# Side-chain replacements in a minibinder against Spt4

A helical tryptophan, with a valine next to it, marked the binding site on transcription elongation factor Spt4 from Schizosaccharomyces pombe. The site also took in a methionine-rich strand and residues near the amino terminus, and the starting design against it was an 84-residue minibinder. All structures and binding outcomes here were computed, not measured.

Target sequence: MDKLNRTRSRACLICGIVLPHSVFANKGCPNDGVDDVETFTSPVFEGIMAMMSPTESWVARWQRIDTFTPGIYATRVQGVLNEDVVESLRRRGINYRPRNGTSWD

Starting binder sequence: GPHRLVLDPKALAEKRRRMRQDFRAQVPDIPVRSLRVLSDPEDPDSFLLVIEPVDRRHANRIIAVFLRVARRHGVKKPDIIIKN

Predicted complex (target, then binder):
């Protein structure tokens, strides 16, 4: 599990994964492949979910991240994608649901 | 599945308590507003730390310490939620 550096990290608006800006820019999101950092990621996020085995985790199923790679995820990501971007994702088979709320109390 | 054995609730509760105590002993210097260890009643390998530290400086240490506690207690699927 890579260490979290909160001041240099962003969260993906689609899956919630928290990674350094450079990782998004150079490799794209490991879950959904998006690489336009300003469009698809936010520097404002809350909460940390460290998921070692998301596909075998009841917590990951509850948080809707159980199909994603092991990593650090935000419980809340500030921001939403605009409608044109959401439609282009839908055409690619990506059903976007905003992560700007939380299911954890 | 439908034929899974029912795990002993008292043994799970005791393991949650022991892991919480172990974790707390390893980071006595981290002030917290709340700290709980939860378990999946149907999977003896699944344990979750839910913690709300007073400040945000300790996230990496919290993660590393709970992963070590999990290994020490034979827990193979540890997860961590850090609130705030």
């Amino acid at each position: 599990m890579d260490k979290l550096n909160r001041t240099r990290s962003r969260a993906c608006l689609i899956c919630g994964i928290v990674l350094p800006h450079s990782v998004f820019a150079n490799k794209g999101c490991p879950n959904d492949g998006v690489d336009d950092v300003e469009t698809f990621t936010s520097p404002v996020f809350e909460g940390i979910m460290a998921m070692m085995s998301p596909t075998e985790s009841w917590v990951a199923r509850w948080q809707r991240i159980d199909t994603f790679t092991p990593g650090i995820y935000a419980t809340r990501v500030q921001g939403v994608l605009n409608e044109d971007v959401v439609e282009s994702l839908r055409r690619r088979g990506i059903n976007y649901r905003p992560r700007n709320g939380t299911s954890w109390d | 599945g439908p034929h899974r054995l029912v795990l002993d609730p008292k043994a799970l509760a005791e393991k949650r308590r022991r892991m919480r105590q172990d974790f707390r002993a390893q980071v006595p210097d981290i002030p917290v507003r709340s700290l709980r260890v939860l378990s999946d009643p149907e999977d003896p390998d699944s344990f979750l730390l839910v913690i709300e530290p007073v400040d945000r400086r300790h996230a990496n240490r919290i993660i590393a310490v709970f992963l070590r506690v999990a290994r020490r207690h034979g827990v193979k699927k540890p997860d961590i939620i850090i609130k705030n």

The binder's third strand paired with the target strand, with backbone hydrogen bonds from binder I80 to target A50 and from binder I82 to target I48. Its second helix laid I63 and L67 against target A50 and M52, while binder D40, S46 and L48 gathered around the target tryptophan, W58. Each round made replacements in the best design so far, called the template.

## Round 1: D79S

Taken on its own, D79S was predicted to disfavor binding strongly. In the binder's third strand, D79 had rested against target M51 and hydrogen-bonded to target S57. The shorter serine kept only the M51 contact. Farther away, binder N60 traded its contact with target K3 and its bond to the L4 backbone for bonds to target M1 and D2. Losing the S57 bond with nothing nearby to replace it may have been costly in this template.

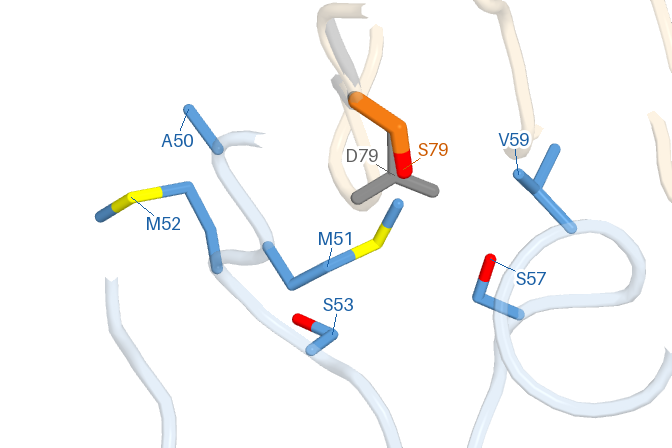
D79S near target M51 and S57, with the old side chain in gray, the new one in orange and target residues in blue. In every panel, a dashed line is a polar contact in that particular model; the text follows the consensus of the predictions, so the two can differ.

## Round 2: D79V

D79V was expected to leave binding about as it was. Valine also gave up the bond to target S57, but it touched target V59 as well as M51. That added nonpolar contact may have offset the loss, as may new contacts elsewhere, including binder K77 with target S53. The starting design remained the template.

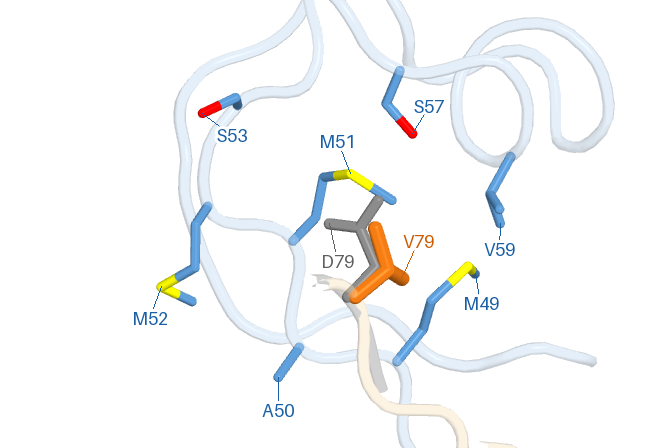
D79V with target M51, S57 and V59.

## Round 3: K83Y

The K83Y variant probably bound less strongly than the template, going by the prediction. Neither lysine nor tyrosine held a stable target contact from this loop position just past the third strand. Nearby binder I81, however, lost its packing against target M49 and W104, suggesting that any harm was indirect. The replacement was dropped.

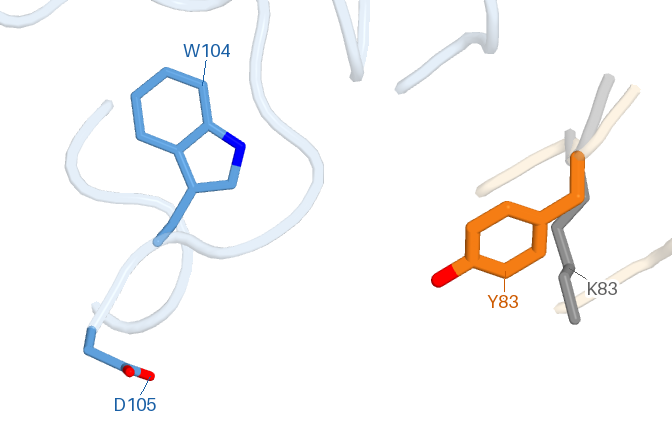
K83Y beside target W104 and D105.

## Round 4: I82W

As for I82W, the binder ended up with far worse predicted binding. Binder I82 had both paired with the backbone of target I48 and packed against that residue. The variant could not be placed reliably on the target, so its contacts were unknown. Plausibly, the bulky indole did not fit where a compact, strand-favoring isoleucine had sat. I82 was retained.

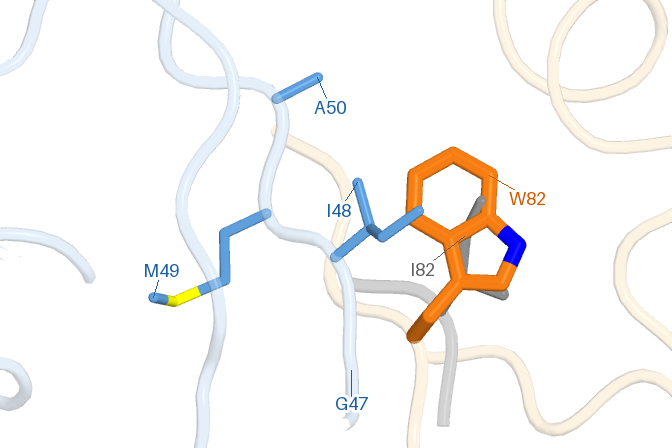
I82W along target G47, I48, M49 and A50.

## Round 5: I63V

According to the structural model, I63V greatly decreased binding to the target. I63 had reached from the binder's second helix to target A50, whereas the valine variant had no dependable bound arrangement. Valine is only one carbon smaller, but alanine offers little side chain to meet it, so the full reach of isoleucine may have been needed. The template stayed the same.

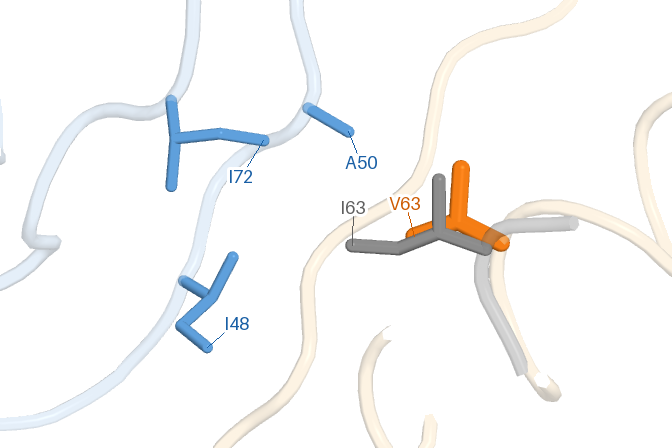
I63V with target I48, A50 and I72.

## Round 6: R56E

The R56E variant of the binder gained predicted affinity. The loop residue R56 had lain against target R6, putting two positive charges close together. Glutamate preserved the contact and formed a salt bridge with R6. Turning repulsion into attraction was the likely reason for the gain, and this variant became the template.

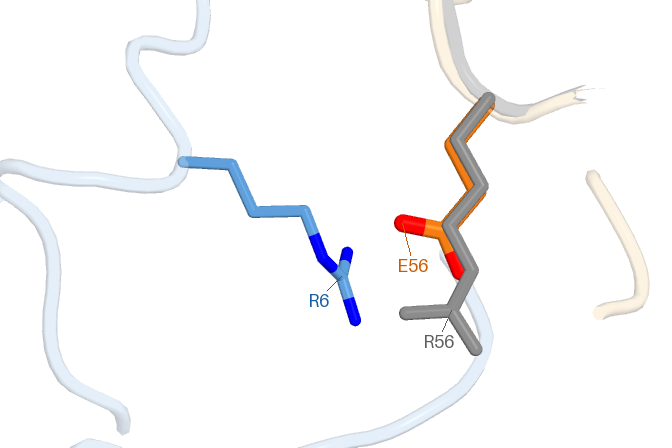
Binder R56E next to target R6.

## Round 7: I80V

Taken on its own, I80V appeared binding-neutral in the model. Valine kept the third strand's backbone bond to target A50 but no longer packed against it. Binder N84 gained a bond to the backbone of target G47, while binder E56 lost its packing on target R6. Both side chains are beta-branched and suit a strand, so backbone pairing may have mattered more here than reach. The template kept I80.

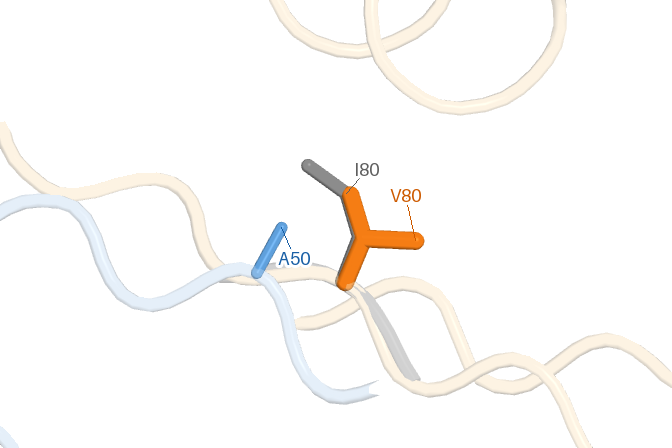
I80V opposite target A50.

## Round 8: K83P

K83P was expected to improve binding. In this template binder K83 lay against target W104, and proline did the same. The only other change was that binder E56 stopped packing against target R6, so the contacts did not explain the gain. Unlike lysine or tyrosine, proline restricts the backbone, and it may have steadied the end of the strand. K83P was carried forward.

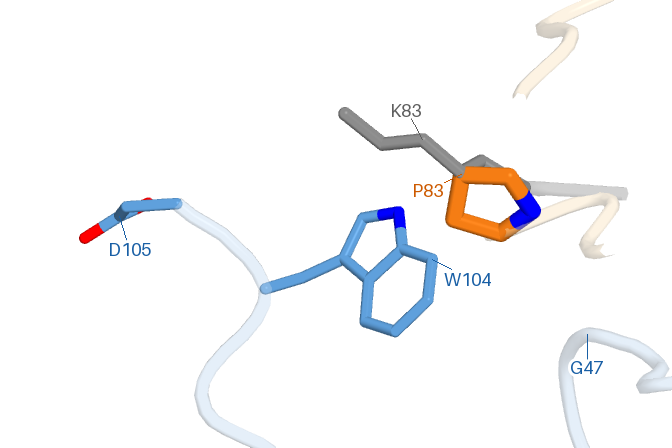
K83P with target G47, W104 and D105.

## Round 9: S46D

In the model, the S46D variant seemed to bind less strongly than the template. The binder's loop serine had only grazed target E56 and W58, whereas aspartate packed against W58 and hydrogen-bonded to its backbone. Binder L48, K77 and P83 also gained contacts, although binder V50 lost target W104.

Added contacts thus did not guarantee a better result. Placing a carboxylate near the acidic target E56, or partly shielding it from water, may have cost more than the bond repaid in this setting. The variant was set aside.

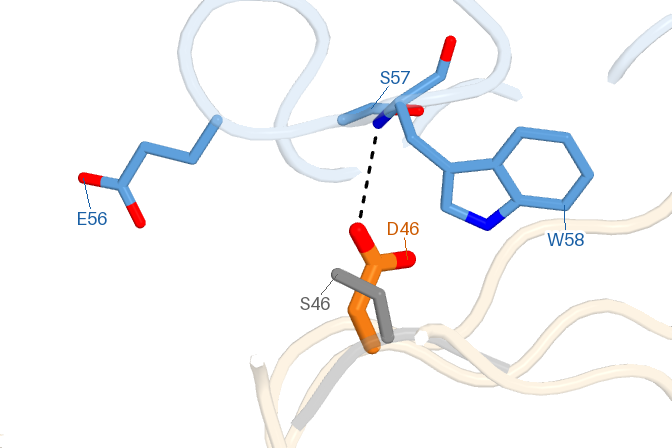
S46D near target E56, S57 and W58.

## Round 10: S46D, L48W and I80V

With S46D, L48W and I80V together, the binder ended up with better predicted binding. Binder D46 again bonded to the backbone of target W58. On the binder's second strand, L48 had touched only target V59 in this template, while the larger tryptophan covered both W58 and V59. Binder V80 kept its backbone bond to target A50 without the packing. As in round 9, binder K77 reached target S53 and the P83 backbone bonded to target T75.

Separately, S46D had been unfavorable and I80V neutral, which hinted at a role for the broad aromatic surface of W48. L48W was never tried alone, however, so the gain belonged to the combination. All three replacements entered the template.

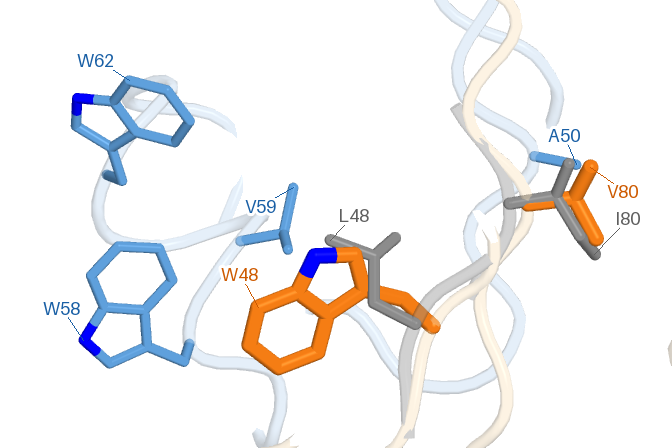
I80V and L48W with target A50, W58, V59 and W62.

## Round 11: D46Q, W48F and D79V

According to the structural model, combining D46Q, W48F and D79V sharply decreased binding. Binder Q46 lost the bond to the backbone of target W58, and F48 made no lasting contact where tryptophan had covered target W58 and V59. Binder V79 still touched target M51 but lacked the aspartate's bonds to target S57 and the M52 backbone. The salt bridge from binder K77 to target E56 also disappeared.

Several neighboring attachments failed together, which probably outweighed new packing by binder I63 and P78. No single replacement could be blamed, and none was kept.

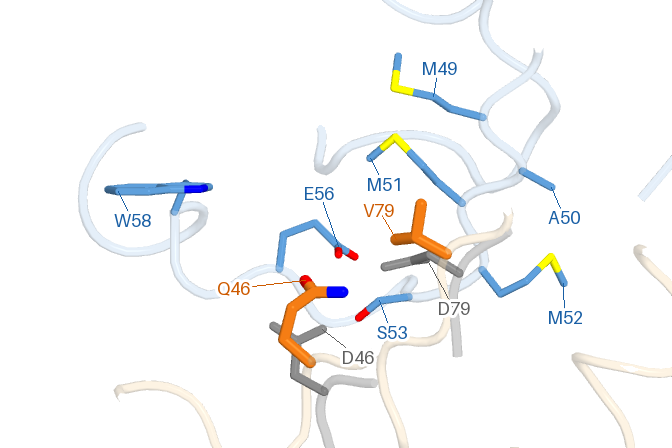
D79V and D46Q with target M51, M52, E56 and W58.

## Round 12: V32I, L38D and D79S

The variant carrying V32I, L38D and D79S gained a little predicted affinity. Binder positions 32, in a loop, and 38, in the first strand, had no persistent target contact before or after. Binder S79 stayed against target M51 but gave up the bonds to target S57 and the M52 backbone.

These contacts did not account for the gain. D79S had been very damaging in round 1, so its effect apparently depended on the rest of the binder, whether the replacements adopted since then or its two companions. This variant became the template.

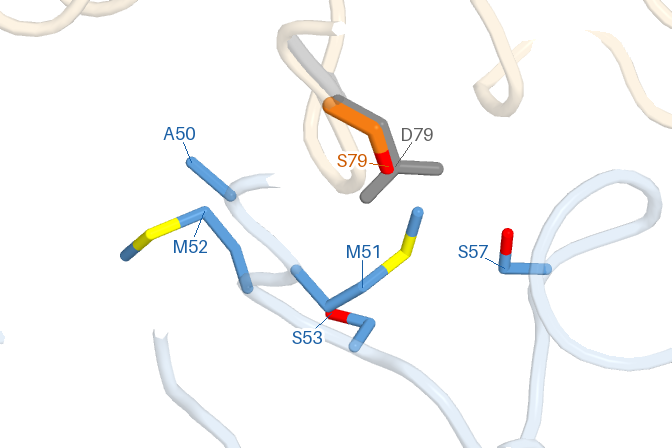
D79S with target M51, M52 and S57.

## Round 13: N60W

Taken on its own, N60W was predicted to disfavor binding. From the binder's second helix, N60 had touched target K3 and L4 and hydrogen-bonded to the L4 backbone. Tryptophan kept both packing contacts and added target I72, but bonded to the K3 backbone instead. Binder R57 also gained a backbone bond to target D2. The large ring may have pushed the target's amino-terminal segment into a less favorable position. N60 was retained.

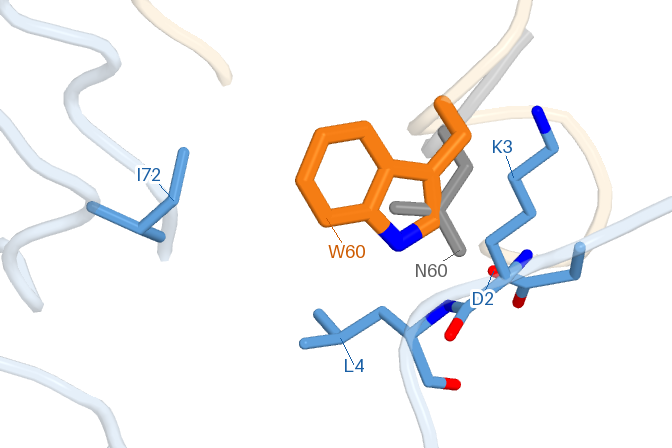
N60W among target D2, K3, L4 and I72.

## Round 14: D46E, W48L and L67F

Together, D46E, W48L and L67F were expected to weaken binding. Binder E46 kept the bond to the backbone of target W58, added one to target S57 and packed against both. Binder L48 still touched target W58 and V59, and F67 in the second helix reached target A50 as well as M52.

Elsewhere, binder E56 lost its salt bridge to target R6, and binder N60 lost its contact with target K3 and its bond to L4. The altered side chains may have shifted the binder away from the target's amino terminus, though their effects could not be separated. The template was unchanged.

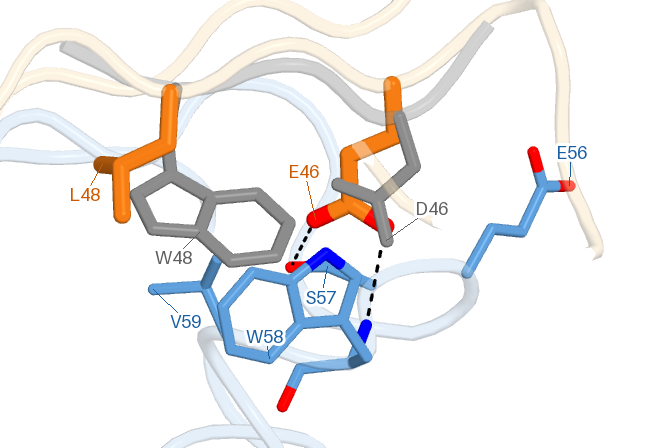
D46E and W48L with target E56, S57, W58 and V59.

## The design with V32I, L38D, S46D, L48W, R56E, D79S, I80V and K83P

The best design overall came from round 12. It was predicted to bind far better than the starting design, and its interface was modelled with confidence.

Final binder sequence: GPHRLVLDPKALAEKRRRMRQDFRAQVPDIPIRSLRVDSDPEDPDDFWLVIEPVDERHANRIIAVFLRVARRHGVKKPSVIIPN

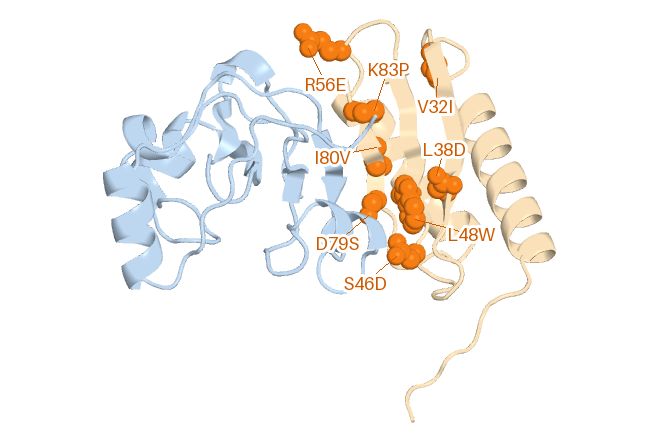
The whole final complex, with the target in pale blue, the binder in pale orange and side chains that differ from the start as orange spheres.

## What the predictions favored against Spt4

The predictions favored a binder strand paired with target A50 and I48 through positions 80 and 82, supported by closely fitted nonpolar side chains. Position 80 accepted isoleucine or valine, but isoleucine was strongly preferred over tryptophan at 82 and over valine at 63. Binder L67 covered target M52, and binder I81 lay against target M49 and W104. At binder position 83, proline did better than lysine, while tyrosine probably did worse.

Around this core, the models favored an acidic residue at binder position 56, facing target R6, and asparagine over tryptophan at 60. Binder K77 supplied a positive partner for target E56. At target W58 and V59, the preferred arrangement joined a tryptophan at binder position 48 with an aspartate at 46, although that aspartate was unfavorable alone. Position 79 touched target M51 with every side chain tried, and serine was acceptable there only in combination with other replacements.

The predictions argued against a positive charge beside target R6, against tryptophan's bulk at binder positions 60 and 82, and against shortening binder I63.